The starting design was a 69-residue minibinder against the proteolytic subunit of the ATP-dependent Clp protease from the Brucella/Ochrobactrum group.

Starting design: MRRRRRRRVSSELRQQIVDDVLGSNPPNAREEARLVAQLLRIMPDVRDRIDPELLERAEAAPDEVIPRI

Target: MIFSMFSDDGISLEPTEAVKQRNLKLAERHRAKGDYVRHIEIDIKGPIDELMFCDTVEKLASAPAAHSIDLIIDCPGGECFPAMLLHKQLRDHPAERKTAHIVGSCESGGLLIALAADRRIASRKASFLIHQTRCGEYSVTSWTAADFQRQADQFRAIDTDMFALITQRTGIDVSTIQNIASDESPSSIDWCLENGIIHEIAEDRQ

All structures and binding effects described here were computed, not measured.

The binder sat on the target through two helices and its C-terminal tail. On the helices, Leu13, Ile17, Val21 and Ile42 covered a hydrophobic surface that included target Phe53, Val57, Phe81 and Leu85. The tail ran as a strand, pairing its backbone with target Arg134, Gly136 and Glu137. Its last residue, Ile69, nestled among target Cys80, Thr133 and Met162. This design was the first baseline, meaning the best design so far, on which each round built.

## Round 1: P26L + R68D

Loop residue Pro26 grazed target Phe6 and Ser7, while Arg68, on the strand, lay against target Gly78 and Gly136. The likely effect of P26L + R68D was weaker predicted binding, and the baseline stood.

Leu26 rested on target Phe6, and Asp68 kept the arginine's contacts. Elsewhere, binder Ser24 lost a backbone hydrogen bond and Gln38 and Pro67 lost some packing, which may have contributed.

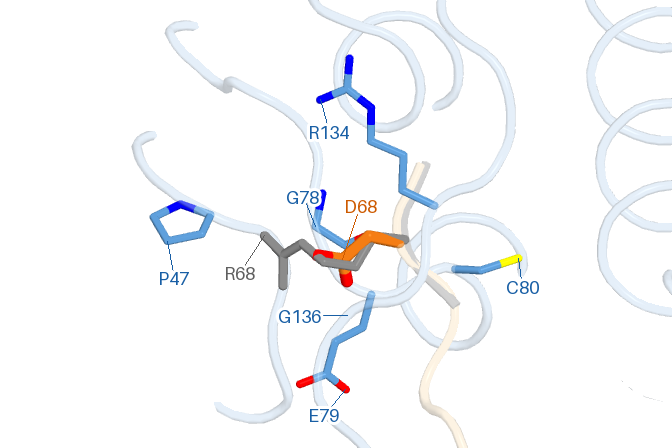
R68D, with the old side chain gray, the new one orange, and target residues including Gly78, Arg134 and Gly136 blue. The close-ups each come from a single predicted structure, whose polar contacts are dashed; the description keeps to bonds found in a majority of the models.

## Round 2: I17L + E64D + I69V

Ile17, on helix 1, touched target Val57 and Gln89. In the tail, Glu64 paired backbones with target Ser139, and Ile69 occupied the terminal pocket. Incorporating I17L + E64D + I69V was predicted to boost affinity, and the variant became the baseline.

Leu17 exchanged target Val57 for Phe53, Asp64 added contact with target Trp143, and Val69 preserved the pocket's backbone hydrogen bonds. The new packing against aromatic rings plausibly helped, though no substitution was tested alone.

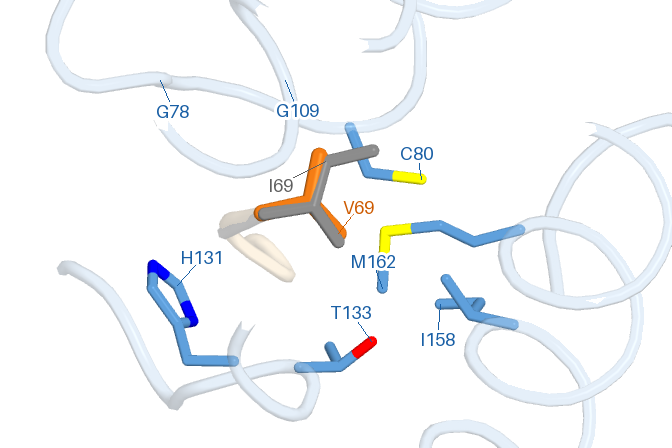
I69V among target Cys80, Gly109, Thr133 and Met162.

## Round 3: Q16L + L17V + R68E

On helix 1, Gln16 hydrogen-bonded to target Gln89 and Leu17 met target Phe53. Arg68 still lay against the target's glycines. The prediction flagged Q16L + L17V + R68E as sharply down in affinity, and it was dropped.

Leu16 could not make the hydrogen bond, and the shorter Val17 no longer reached target Phe53. Glu68 retained the arginine's contacts, so the helix losses seemed the likelier cause.

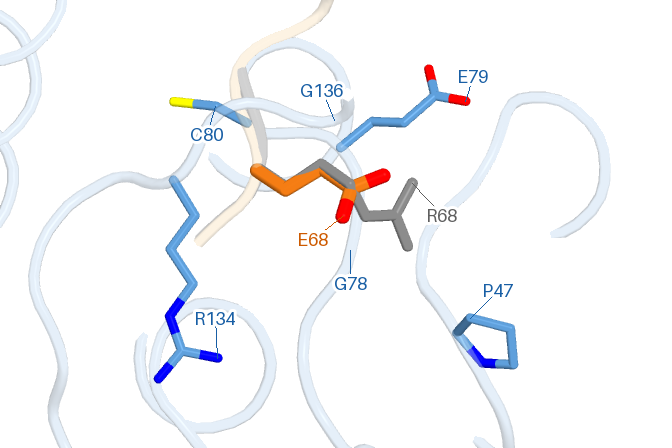
R68E beside target Gly78, Arg134 and Gly136.

## Round 4: R3Y + Q38L + V69Y

Near the N-terminus, Arg3 brushed target Glu50. Gln38, on helix 2, leaned on target Phe81, and Val69 sat in the pocket. Modelling suggested that R3Y + Q38L + V69Y might render the binder far less potent at binding than the baseline, which was retained.

Tyr3 found no lasting partner, and Leu38 stayed on target Phe81. Tyr69 left target Cys80 and Thr133 for residues including Ser108, His131 and Phe163, and the binder shifted. The ring may have been too bulky for the original fit.

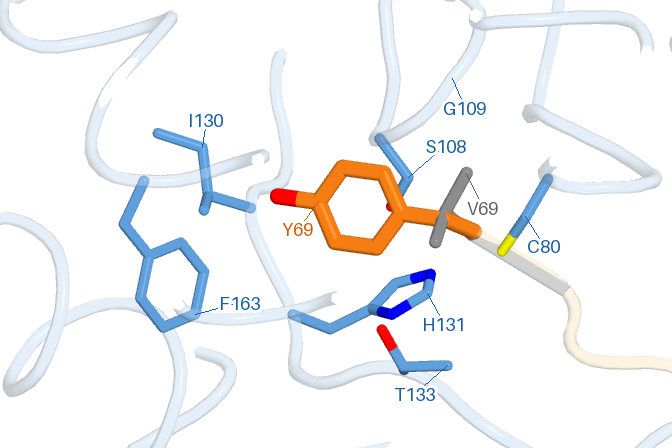
V69Y among target Cys80, Ser108, His131 and Phe163.

## Round 5: R41D + D63I + R68E

Arg41, on helix 2, formed a salt bridge with target Glu79. Loop residue Asp63 had no stable contact, and Arg68 paired backbones with target Arg134. Variant R41D + D63I + R68E showed a computed gain in affinity and became the baseline.

The contacts did not explain this: Asp41 faced the like charge of target Glu79, Ile63 remained free, and Glu68 touched the same residues. R68E had now appeared in both a losing and a winning variant, a reminder that a combined outcome cannot be assigned to each part.

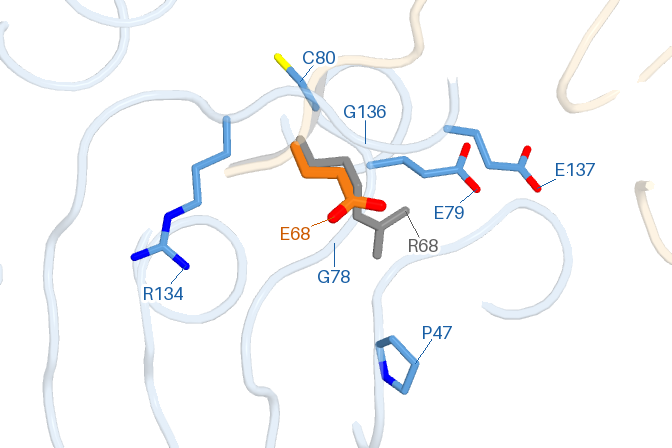
R68E near target Gly78, Glu79, Arg134 and Glu137.

## Round 6: L17I + S24A + Q38A

The binder's helical residues Leu17, Ser24 and Gln38 touched target Phe53, Met5 and Phe81, respectively. It seemed that L17I + S24A + Q38A left predicted affinity lower, so the baseline held.

Ile17 kept target Phe53 but traded Gln89 for Val57. Ala24 only skimmed target Ile11, and Ala38 lost contact. The binder moved, and its Gln16 and Asp20 lost polar links to target Gln89 and Arg22. Trimming and reshaping these side chains probably unsettled the helices.

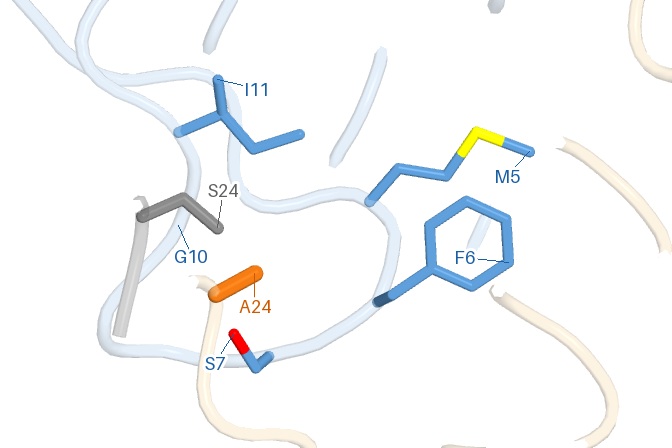
S24A near target Met5, Phe6 and Ile11.

## Round 7: R34E + L35P + Q38R

Along helix 2, Arg34 lightly touched target Gln154, Leu35 grazed target Met5 and Phe81, and Gln38 rested on that same ring. The likely effect of R34E + L35P + Q38R was weaker modelled binding, and it was set aside.

Glu34 gained a hydrogen bond to target Gln154, Arg38 remained on target Phe81, and Pro35 made only glancing contacts. Proline lacks the backbone NH that a helix needs, so strain was a possible cause.

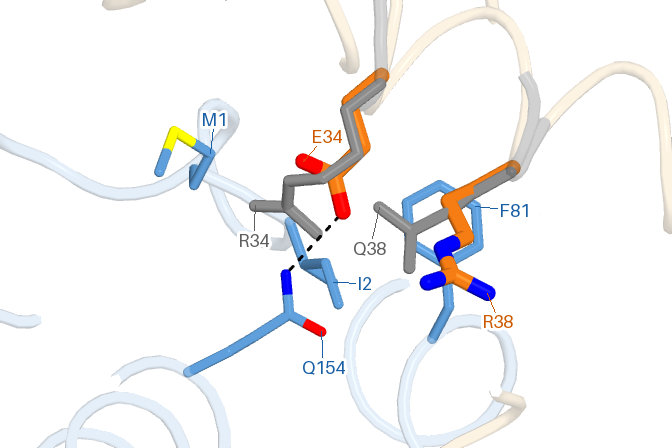
Q38R and R34E with target Met1, Ile2, Phe81 and Gln154.

## Round 8: E12Y + Q38L + I42K

Glu12, on helix 1, formed a salt bridge with target Arg29. On helix 2, Gln38 touched target Phe81, and Ile42 sat among target Glu50, Phe53, Phe81 and Pro82. Incorporating E12Y + Q38L + I42K was expected to reduce affinity greatly, and the baseline stayed.

The variant could not be placed reliably. Putting charged lysine into a largely hydrophobic site was a plausible cause, as was removing the charge from binder position 12.

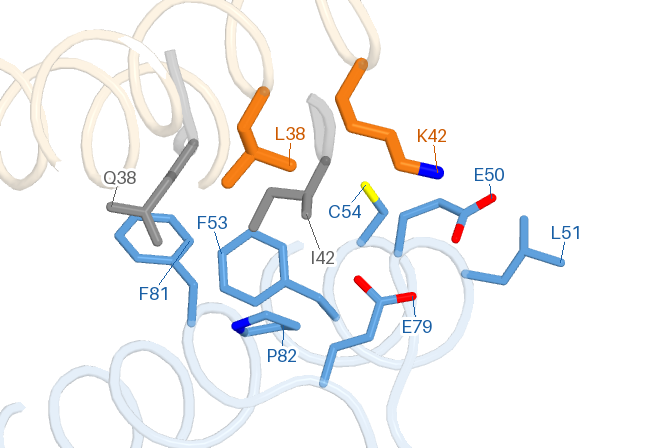
I42K and Q38L, laid onto the earlier design's pose, near target Phe53, Phe81 and Pro82.

## Round 9: L17V + R30E

Leu17 contacted target Phe53 and Gln89, while Arg30, on helix 2, lay near the like-charged target Arg150. Predicted affinity for L17V + R30E was flagged as down, and neither substitution was kept.

Glu30 removed the repulsion but found no steady partner. Val17 held target Phe53 and lost Gln89. As in round 3, valine appeared too short to span both.

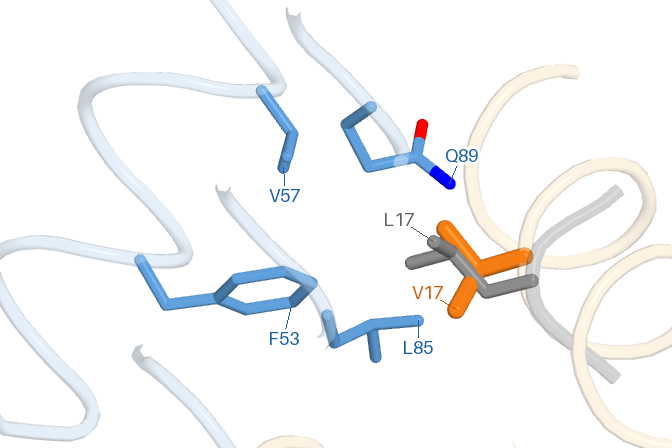
L17V among target Phe53, Val57, Leu85 and Gln89.

## Round 10: V21L + V65Y + V69N

Val21, on helix 1, touched target Leu85. In the tail, Val65 lay against target Cys135, Trp143, Gln151 and Phe155, and Val69 held the pocket. The computation indicated that V21L + V65Y + V69N might make the binder much less potent at binding, so it was discarded.

No dependable binding arrangement emerged. Tyr65 may have crowded its site, and burying polar Asn69 may have been costly, but their effects could not be separated.

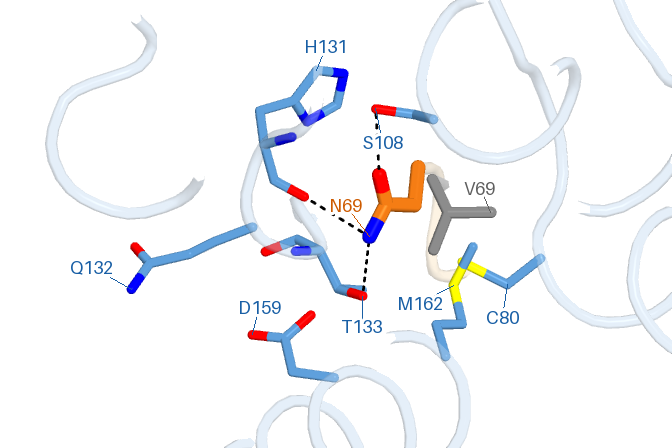
V69N with target Cys80, His131, Thr133 and Met162.

## Round 11: D20A + P26N + R34L

Asp20, on helix 1, made a salt bridge with target Arg22 and a hydrogen bond with target Gln89, despite lying near target Asp92. Pro26 had no regular partner, and Arg34 brushed target Gln154. Variant D20A + P26N + R34L showed a large computed loss in affinity and was not carried forward.

Its position on the target was uncertain. Asp20 had the most to lose at the interface, making D20A the leading suspect, though replacing proline could also have loosened the loop.

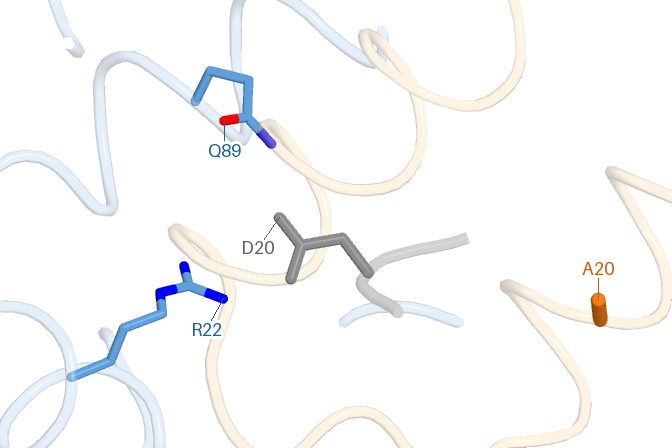
D20A, laid onto the earlier design's pose, beside target Arg22 and Gln89.

## Round 12: L13R + R30E

Leu13, on helix 1, lay against target Val57, Glu58 and Ala61, and Arg30 remained near target Arg150. It appeared that L13R + R30E left predicted affinity far lower, and the baseline was unchanged.

Again the model gave no trustworthy placement. Since the binder had still docked with R30E in round 9, a long, charged arginine at the mostly nonpolar site of position 13 seemed the greater problem.

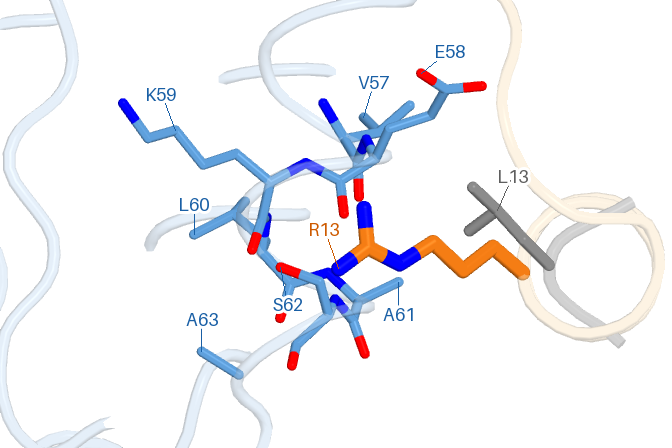
L13R, laid onto the earlier design's pose, near target Val57, Glu58 and Ala61.

## Round 13: Q38E + V69I

Gln38 leaned on target Phe81, and Val69 touched target Cys80, Gly109, Thr133 and Met162. The likely effect of Q38E + V69I was that predicted binding became neither appreciably stronger nor weaker, so the baseline remained.

Glu38 kept its contact, and Ile69 additionally reached target Leu112. The pocket apparently accepted either branched side chain, suggesting that I69V had not driven the gain in round 2.

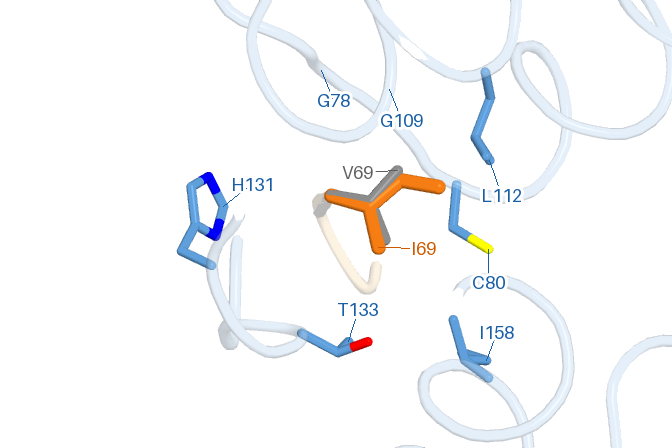
V69I among target Cys80, Gly109, Leu112 and Thr133.

## Round 14: R3E + L13V

Arg3 now rested on target Leu51, while Leu13 covered target Val57, Glu58 and Ala61. Incorporating R3E + L13V was predicted to raise affinity, and it became the baseline.

Both positions gave up contacts: Glu3 had no steady partner, and Val13 kept only target Val57. However, binder Met1, Arg2 and Arg4 gained packing against target Tyr138, Glu137 and Glu50, respectively. The benefit may have come indirectly, through a better seated N-terminus.

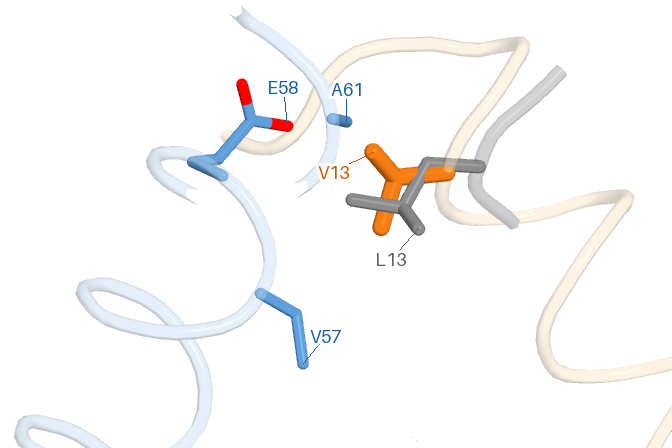
L13V beside target Val57, Glu58 and Ala61.

## Round 15: M1R + V21M + I66N

Met1 touched target Glu137 and Tyr138, Val21 skimmed target Met5, and strand residue Ile66 lay on target Glu79. The prediction marked M1R + V21M + I66N as steeply down in affinity, and it was rejected.

Met21 reached target Phe81 and Asn66 maintained the strand pairing, but Arg1 came away, and binder Arg2 and Arg4 lost contacts. The loosened N-terminus may have mattered, as may asparagine's low preference for strands.

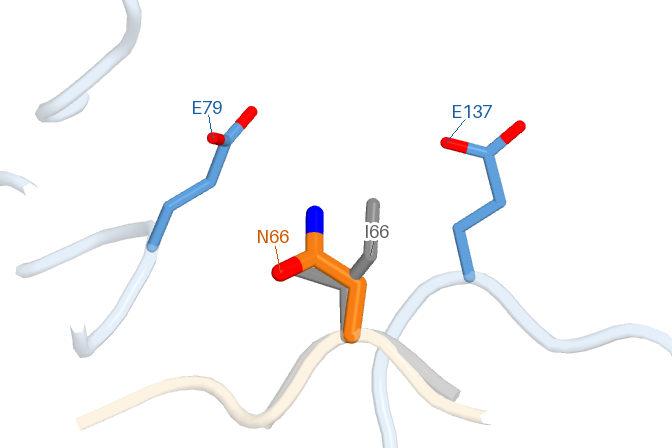
I66N beside target Glu79 and Glu137.

## What the target wanted

The best design came from round 14 and was predicted to bind far better than the start. It carried R3E + L13V + I17L + R41D + D63I + E64D + R68E + I69V.

Final design: MRERRRRRVSSEVRQQLVDDVLGSNPPNAREEARLVAQLLDIMPDVRDRIDPELLERAEAAPIDVIPEV

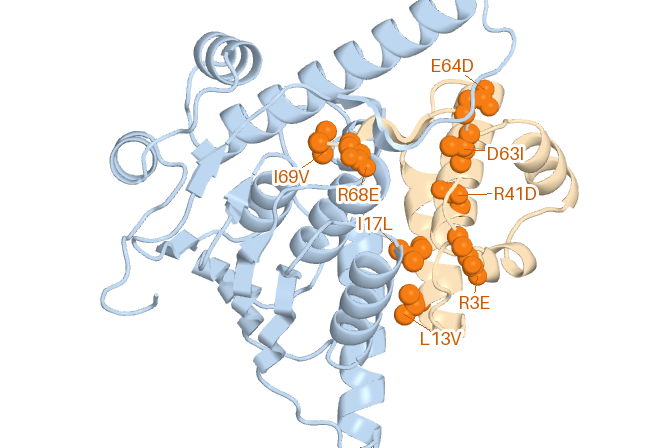
The final complex, with the target pale blue, the binder pale orange, and side chains that differ from the start as orange spheres.

The predictions favored a tail, binder positions 64 to 69, that hydrogen-bonded to the target backbone. Compact hydrophobic side chains anchored it: Val65 against target Trp143 and Phe155, and valine or isoleucine at position 69.

On the helices, they favored leucine or valine at 13, leucine at 17 to span target Phe53 and Gln89, and isoleucine at 42 between target Phe53 and Phe81. Around this core, binder Glu12, Gln16 and Asp20 supplied polar partners for target Arg29, Gln89 and Arg22. At the N-terminus, Met1 added packing, while Arg2 and Arg4 matched acidic target Glu50 and Glu79.

The predictions disfavored variants with positive charge at binder positions 13 or 42, tyrosine or asparagine at the tail's hydrophobic positions, proline within helix 2, or nonpolar replacements for those polar partners. Because every round combined substitutions, each single-position preference remained an inference.